# Substitutions in an antibody Fv against a HicA family toxin

The target was a HicA family addiction module toxin from Bacteroidales.

Target sequence: MKVLKVKVVMTILEANGWIHVRTRGDHWIYRKEGEARPIPVPGNPNDDLAIGTLKSIFRQAGITDEDLKNY

Starting Fv, with its heavy chain (HC) and light chain (LC) each numbered sequentially: VH: EVKLEESGGGLVQAGGSMKLSCVASGFTFSDHGMNWVRQSPEKGLEWVAEIRSKSMSYATHYAESVKGRFSISRDDSRSTVYLQMNNLRAEDTGIYYCTRNLDYPGDLREYWGQGTSVTVSS VL: DIVLTQSPASLAVSPGQRATISCRPSESLLVANRNFLNWFQQKPGQPPKLLIYAASKLASGVPARFTGSGSGTDFSLNIHPMEEDDIAMYFCQQSLSSRRTFGGGTKLEIK

The two are predicted to dock like this:
């Protein structure tokens, strides 16, 4: 898995039905209908996200390697 | 009511040091990143530094013009953010604002203090 | 750093007419249908105050005569009808990067 910019992660989340519902200084908060927990995405859109953070976000979002093929 | 109050500005000689403070109230301080922004007639508005929340491990970021000379820090128990300014230069002269990042779409206002004036004499 | 080219530097508008201020970033501010471009108003002796966020959305308490528009690398702030209370400096700001930058400002006056 490659390092991705925050803006790419935002695009992937929205393509998978996650909606940005608020921003609190440090974090973009995403929610999806039917999902109990929000997903916080740290940083500004042009920042790189570490691989560990990416894996955590995608796991929480239910986003698979197949979903990530085109990114 | 959200309130940000800066203090610690004044006159300082070039090469000197100064520490600014900003006391926050009216929100959960530990959940938010904080910034310093300065303003001068020559350069207009210039972002200076950011310190992120506790959940982001207090990560810091600096404008290239101040990196290595300025240090941002915070004390969540006092709801206070600081800016330690070392090796000051004439171009550091300006009004320094403490700001809290925009919350969207909940709290739609970016909050700025009234500012504290810093004058660096040569 | 992202450079925001703001024009004009100064603008005088008759009451009731339209004021238009331009902001052109050095790179696109559009991500996932959001534009990371904000507009601020600064009256003499006051800190900047947020007017518009996400290019076109009004901040709390801002009158509807303020309109933000544009996308990507070309943004505008419109004030119509112009009122005396709108005499101020206006700045655009990008928040796409943690290293935020501001436009150079536009001084708006009554003609």
């Amino acid at each position: 898995m490659k390092v991705l910019k925050v803006k790419v992660v935002m695009t992937i989340l929205e393509a998978n039905g996650w909606i940005h519902v608020r921003t609190r200084g440090d974090h973009w908060i995403y929610r999806k209908e039917g999902e109990a927990r929000p997903i916080p995405v740290p940083g500004n859109p042009n920042d790189d996200l570490a691989i560990g953070t990416l894996k955590s976000i995608f796991r929480q979002a239910g986003i698979t390697d197949e979903d990530l093929k085109n990114y | 009511e959200v309130k940000l109050e800066e203090s610690g500005g004044g006159l300082v000689q070039a090469g000197g040091s100064m520490k600014l403070s900003c006391v926050a109230s009216g929100f959960t301080f530990s959940d938010h990143g904080m910034n310093w922004v300065r303003q001068s007639p020559e350069k207009g508005l210039e972002w200076v530094a950011e310190i992120r929340s506790k959940s982001m491990s207090y990560a810091t970021h600096y404008a290239e013009s101040v990196k290595g000379r300025f240090s941002i820090s915070r004390d969540d128990s006092r709801s206070t953010v600081y800016l330690q300014m070392n090796n000051l230069r004439a171009e550091d002269t300006g009004i320094y604002y403490c700001t809290r990042n925009l919350d969207y779409p909940g709290d739609l206002r970016e909050y700025w203090g009234q500012g504290t004036s810093v004058t660096v004499s040569s | 750093d992202i450079v925001l080219t703001q024009s004009p530097a100064s603008l005088a508008v008759s009451p009731g007419q339209r004021a238009t201020i331009s902001c052109r970033p050095s790179e696109s501010l559009l991500v996932a249908n959001r534009n990371f471009l904000n507009w601020f108003q600064q009256k003499p002796g006051q800190p900047p105050k947020l007017l518009i966020y996400a290019a076109s959305k009004l901040a709390s308490g801002v009158p509807a005569r303020f309109t933000g528009s544009g996308s990507g690398t070309d943004f505008s702030l419109n004030i119509h009808p112009m009122e005396e209370d709108d005499i101020a400096m206006y700045f655009c700001q990008q928040s796409l990067s943690s290293r935020r930058t501001f436009g150079g400002g536009t001084k708006l006056e009554i003609k």

All structures and binding changes described here were computed by a model, and none was measured.

## Round 1: LC A32V

LC A32V made predicted binding stronger. In CDR-L1, the alanine had rested against E14 on a target helix. Valine kept that contact and also reached target T11, one turn away, so its extra methyl groups probably covered more of the helix face. The substitution was carried forward.

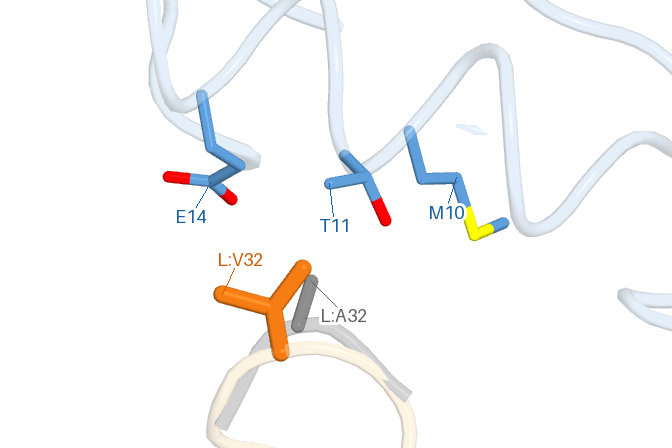
LC A32V beside target M10, T11 and E14, with the old side chain gray, the new one orange and target residues blue. Each close-up shows one of several predicted models, with close polar atoms joined by dashes; some don't hold up in repeat predictions, and the text doesn't count them.

## Round 2: HC Y104F + LC S98R + LC R100Y

The modelled grip of the HC Y104F + LC S98R + LC R100Y variant loosened sharply. In CDR-H3, HC Y104 had lain against target H20 and V21, its backbone hydrogen-bonded to that of T23. In CDR-L3, LC S98 had hydrogen-bonded to target D47, while LC R100 grazed target N44. The variant could not be placed reliably, and no single substitution could be blamed. All were dropped.

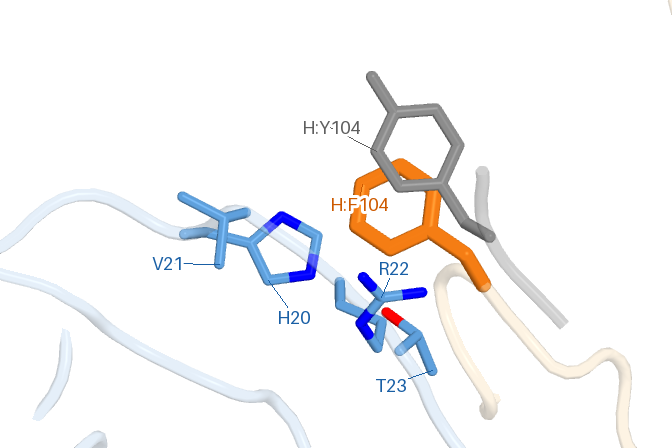
HC Y104F laid onto the earlier design's pose, near target H20, V21, R22 and T23.

## Round 3: LC L96Y

Checked in silico, LC L96Y looked like an upgrade. This CDR-L3 leucine had sat against target P45 and N46, with a main-chain hydrogen bond to N46. Tyrosine preserved all of that and extended to target K7, adding both packing and a hydrogen bond. A ring can lie along a lysine's aliphatic stem while a hydroxyl supplies a polar partner, which plausibly explained the gain. The backbone of LC S98 also picked up a hydrogen bond to target D47. LC L96Y joined LC A32V in the best design so far.

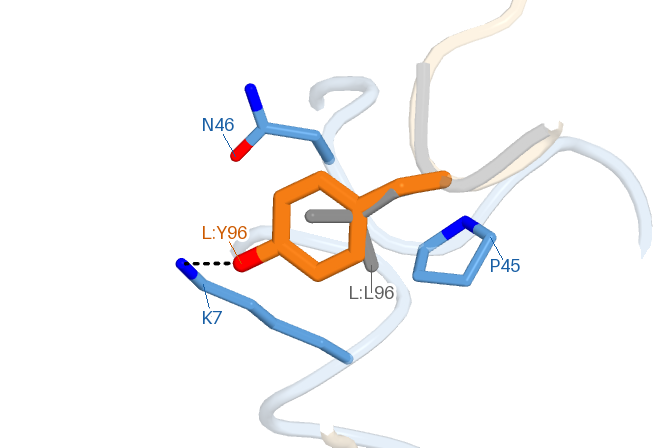
LC L96Y with target K7, P45 and N46.

## Round 4: LC S97D

LC S97D made essentially no difference to predicted binding. The CDR-L3 serine had only skimmed target N44, N46 and D47. Aspartate settled against N46 and hydrogen-bonded to it, but brought its negative charge close to D47. The backbone bond from LC S98 to target D47 disappeared, as did the packing of HC R52 against target D26. Gains and losses seemed to cancel, and the substitution was not kept in this round.

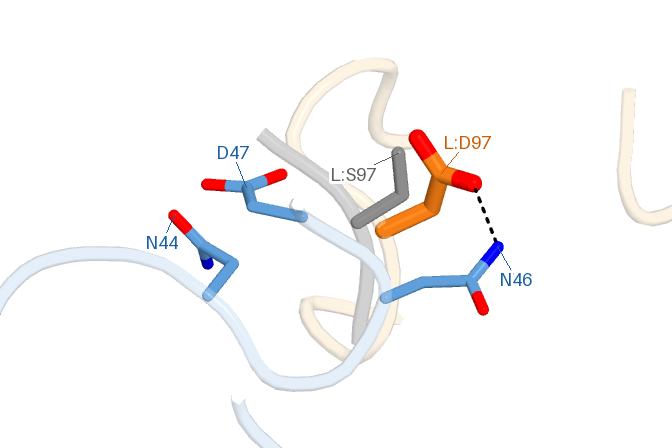
LC S97D with target N44, N46 and D47.

## Round 5: HC Y104L

The computed grip of the HC Y104L variant neither tightened nor loosened appreciably. In the best design so far, the tyrosine held target T23 through a hydrogen bond between backbones. Leucine retained that bond and leaned against T23, while LC F36 gained contact with target M10. This suggested that the main chain mattered more here than the ring. Tyrosine stayed.

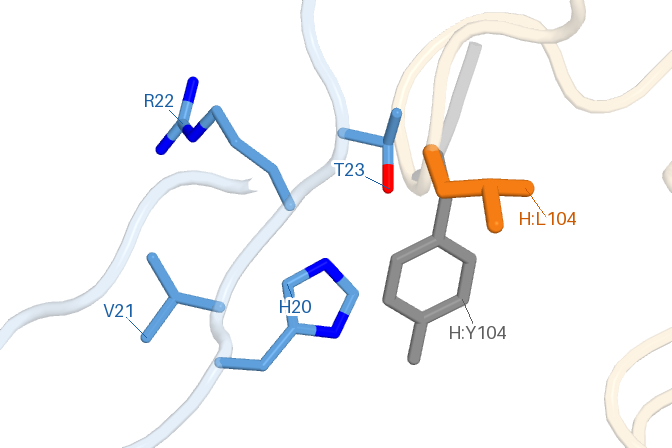
HC Y104L beside target H20, V21, R22 and T23.

## Round 6: HC R52Y + HC S53E + HC Y104F

In silico, HC R52Y + HC S53E + HC Y104F looked like a major downgrade. In CDR-H2, HC R52 had touched target D26 and hydrogen-bonded to N44, and HC S53 had bonded to D26 through both backbone and side chain. HC Y104 had supplied the backbone bond to target T23. Removing a positive charge and adding a negative one beside D26 could well have been repulsive, but no dependable complex emerged to support that reading. The set was discarded.

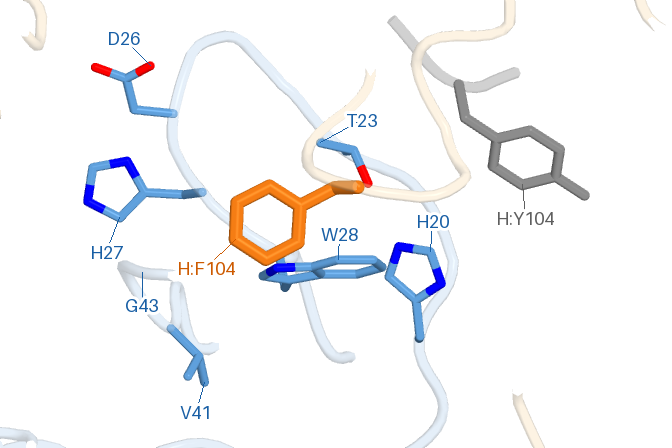
HC Y104F superimposed on the earlier design's pose, with target residues including H20, T23, D26 and W28.

## Round 7: LC R34L

LC R34L made predicted binding much weaker. The CDR-L1 arginine had rested against target H20, and leucine did too, so the contacts did not explain the drop. In the starting design this arginine had also formed a salt bridge with target E14 and a hydrogen bond to H20, hinting that its charge and polar reach mattered. Arginine was retained.

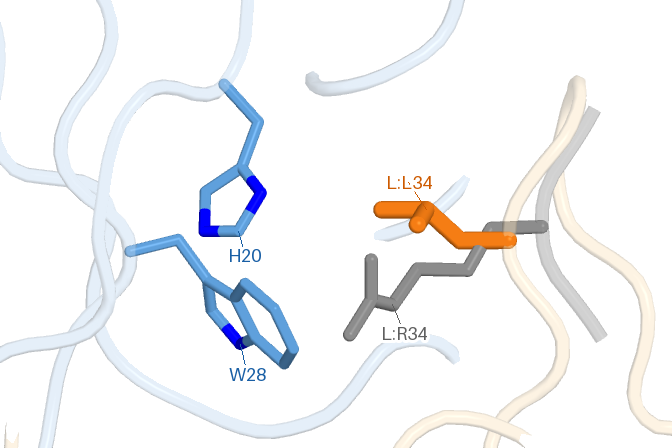
LC R34L with target H20 and W28.

## Round 8: LC S97R

The predicted grip of the LC S97R variant loosened greatly. Serine had made only glancing contact with target N44, N46 and D47. Arginine might have seemed a natural partner for D47, yet the model found no trustworthy binding arrangement. The long side chain may have been hard to accommodate beside this target loop, and it was not kept.

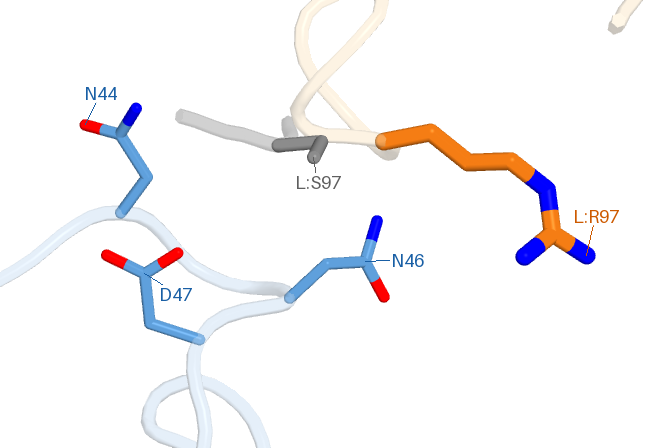
LC S97R near target N44, N46 and D47.

## Round 9: LC F36D + LC S95V + LC S98G

By computation, LC F36D + LC S95V + LC S98G looked like a steep downgrade. LC F36 in CDR-L1 had nestled against target W28 and P45. In CDR-L3, the backbone of LC S95 had hydrogen-bonded to target N44, and LC S98 had bonded to target D47. The variant's placement was too uncertain to read new contacts. A carboxylate facing tryptophan and proline was a plausible cost, as was losing the hydroxyl of LC S98, but their effects could not be separated. None was carried forward.

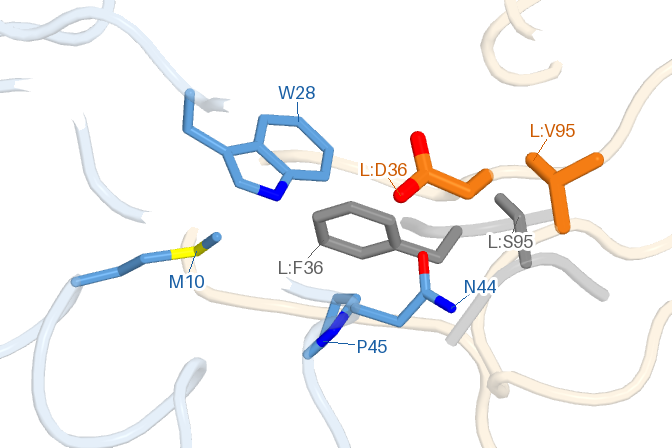
LC F36D + LC S95V with target M10, W28, N44 and P45.

## Round 10: HC S53H + HC Y104E + LC V31Y

HC S53H + HC Y104E + LC V31Y made modelled binding far weaker. HC S53 had hydrogen-bonded to target D26, HC Y104 had paired with the backbone of target T23, and LC V31 in CDR-L1 had fitted among target K7, M10 and P45. No reliable complex was obtained. Rings in place of compact residues may have crowded the interface, although the new charge could also have contributed. The best design so far stood.

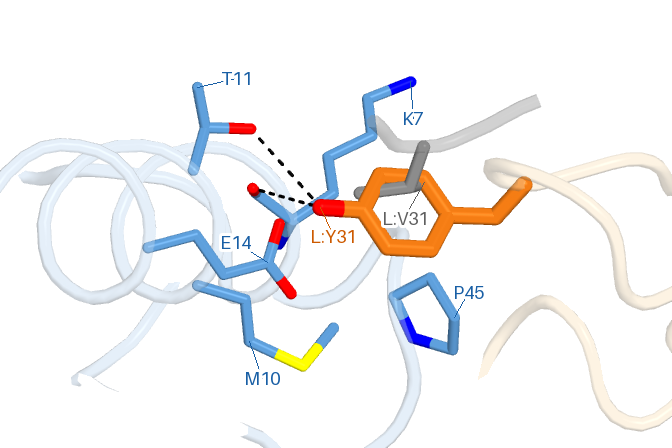
LC V31Y among target K7, M10, T11, E14 and P45.

## Round 11: LC V31D + LC R34E + LC S98F

The computed hold of the LC V31D + LC R34E + LC S98F variant loosened severely. Previously, LC V31 had met target K7, M10 and P45, LC R34 had met target H20, and LC S98 had bonded to target D47. Now the Fv sat differently: LC D31 formed a salt bridge with target R22, LC E34 lay against target R24, and LC F98 just brushed target V21. The more acidic CDR-L1 may have been drawn toward the target's arginines at the expense of its original contacts. The variant was dropped.

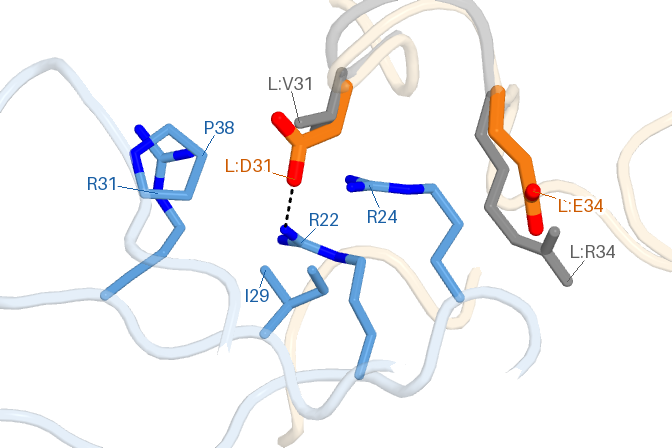
LC V31D + LC R34E, with the old binder laid onto the new pose near target R22, R24, I29, R31 and P38.

## Round 12: LC Y96Q

Checked in silico, LC Y96Q looked like a large downgrade. Glutamine kept the backbone bond and packing with target N46, but lost the tyrosine's hydrogen bond to K7 and its contact with K7 and P45. Elsewhere, LC V31 parted from target M10 and HC G33 lost its backbone bond to target D26, although HC Y104 gained contact with target H20. A polar tip apparently could not replace the broad ring, and tyrosine remained.

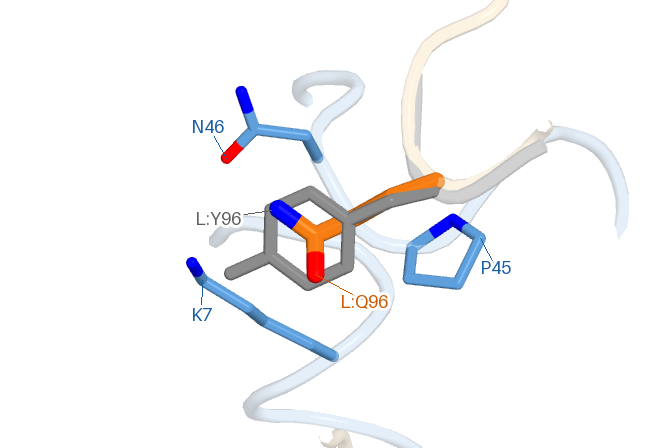
LC Y96Q with target K7, P45 and N46.

## Round 13: HC D103W + LC V31Y + LC R34F

HC D103W + LC V31Y + LC R34F made expected binding much weaker. HC D103 in CDR-H3 had hydrogen-bonded to the backbone of target G25, LC V31 had contacted target K7, M10 and P45, and LC R34 had lain against target H20. The model could not settle on a placement for the variant. Losing the arginine echoed round 7, but aromatic bulk at any of these sites might also have hurt. The set was rejected.

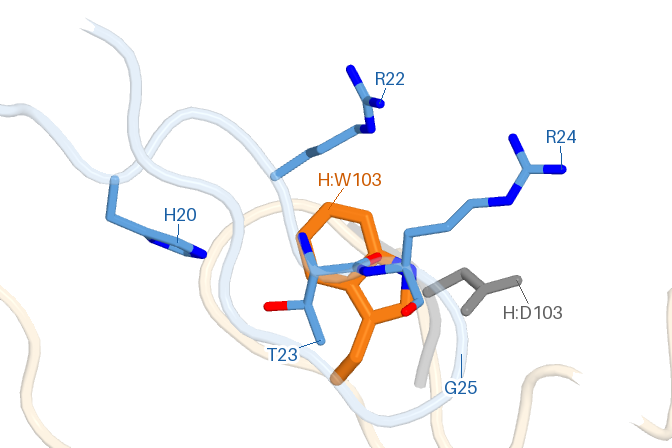
HC D103W overlaid on the earlier design's pose, near target H20, R22, T23, R24 and G25.

## Round 14: LC S97L

The modelled grip of the LC S97L variant loosened drastically. Where serine had lightly touched target N44, N46 and D47, leucine gave no credible docked structure. Taken with arginine and the tolerated aspartate, this suggested that the site suited short, polar side chains. Leucine was not adopted.

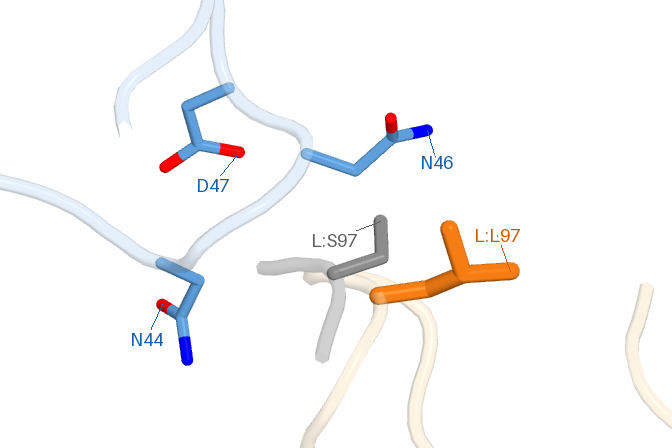
LC S97L near target N44, N46 and D47.

## Round 15: HC D31E + HC D103E + LC S97D

In silico, HC D31E + HC D103E + LC S97D looked like an upgrade. In CDR-H1, HC D31E exchanged a salt bridge with target R24 for a hydrogen bond between its backbone and that of D26. HC D103E gave up the bond to target G25 and only grazed T23 and G25. LC D97 again lay against target N46 and hydrogen-bonded to it, close to the like charge of D47.

Around them, HC S53 gained packing against target D26, and HC Y104 gained a backbone hydrogen bond to target T23 and contact with W28. The HC R52 packing and LC S98 backbone bond lost in round 4 were lost again. Since LC S97D alone had been a wash, the gain probably involved one or both HC substitutions, perhaps through resettling of the loops, but neither was tested alone. All three were carried forward.

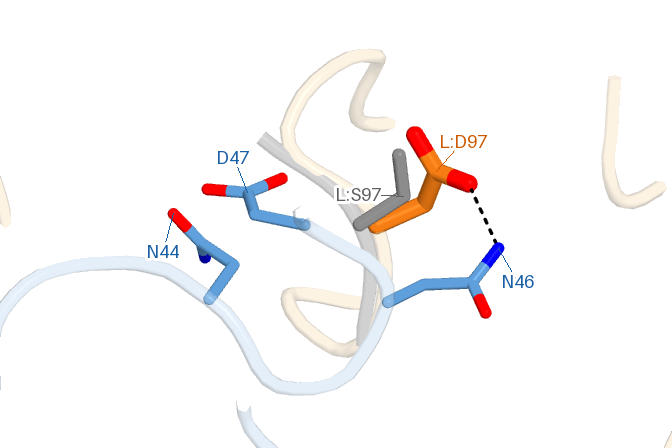
LC S97D beside target N44, N46 and D47.

## Round 16: HC M56N

HC M56N made predicted binding weaker. The CDR-H2 methionine had stretched across target D26 and P42, whereas asparagine hydrogen-bonded to the backbone and side chain of D26. That aspartate in turn lost its salt bridge with HC R52, its packing with HC S53 and its hydrogen bond with HC N101. New contacts of HC E103 with target R24 and HC Y104 with target R22 evidently did not compensate. Asparagine seemed to sacrifice nonpolar contact while disturbing an existing polar network, so methionine stayed.

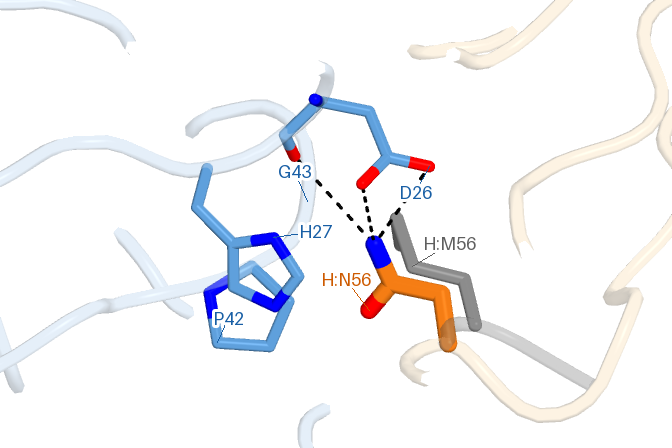
HC M56N with target D26, H27, P42 and G43.

## HC D31E + HC D103E + LC A32V + LC L96Y + LC S97D

The best design overall came from round 15 and carried these five substitutions. It was predicted to bind far better than the starting Fv, and its interface was modelled with confidence.

Final sequence: VH: EVKLEESGGGLVQAGGSMKLSCVASGFTFSEHGMNWVRQSPEKGLEWVAEIRSKSMSYATHYAESVKGRFSISRDDSRSTVYLQMNNLRAEDTGIYYCTRNLEYPGDLREYWGQGTSVTVSS VL: DIVLTQSPASLAVSPGQRATISCRPSESLLVVNRNFLNWFQQKPGQPPKLLIYAASKLASGVPARFTGSGSGTDFSLNIHPMEEDDIAMYFCQQSYDSRRTFGGGTKLEIK

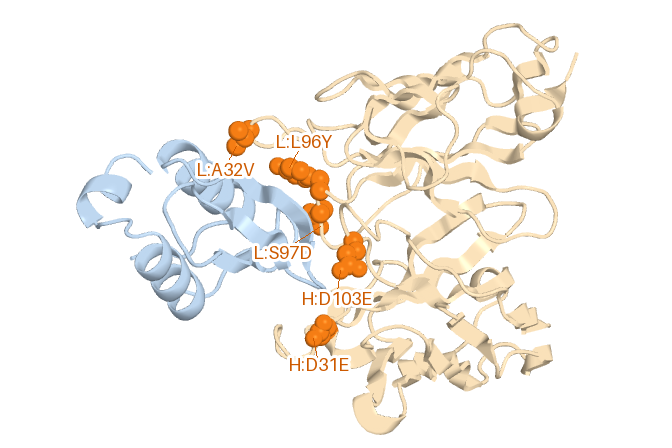
The whole final complex, with the target pale blue, the binder pale orange and side chains that differ from the start as orange spheres.

## What the predictions favored

Along the target helix and nearby P45, the predictions favored extending the packing while preserving existing contacts. The clearest cases were a small branched hydrophobe, LC V32, against target T11 and E14, and an aromatic with a polar tip, LC Y96, spanning target K7, P45 and N46. LC V31 and LC F36 completed the nonpolar surface over target M10, W28 and P45, though neither was varied alone. Beside target H20, the long, positive LC R34 was strongly preferred to leucine.

The target's loops called mainly for polar partners. Target D26 was held by positive HC R52, small HC S53, HC N101 and the CDR-H1 backbone, with hydrophobic HC M56 alongside. Target N44 through D47 took hydrogen bonds from CDR-L3, where LC position 97 accepted serine or aspartate. At HC position 104, backbone pairing with target T23 survived with either tyrosine or leucine.

The predictions disfavored arginine or leucine at LC position 97, glutamine at LC position 96 and asparagine at HC position 56. Acidic residues in CDR-L1 and larger replacements for LC V31 or HC S53 also looked best avoided, although that evidence came only from combined substitutions.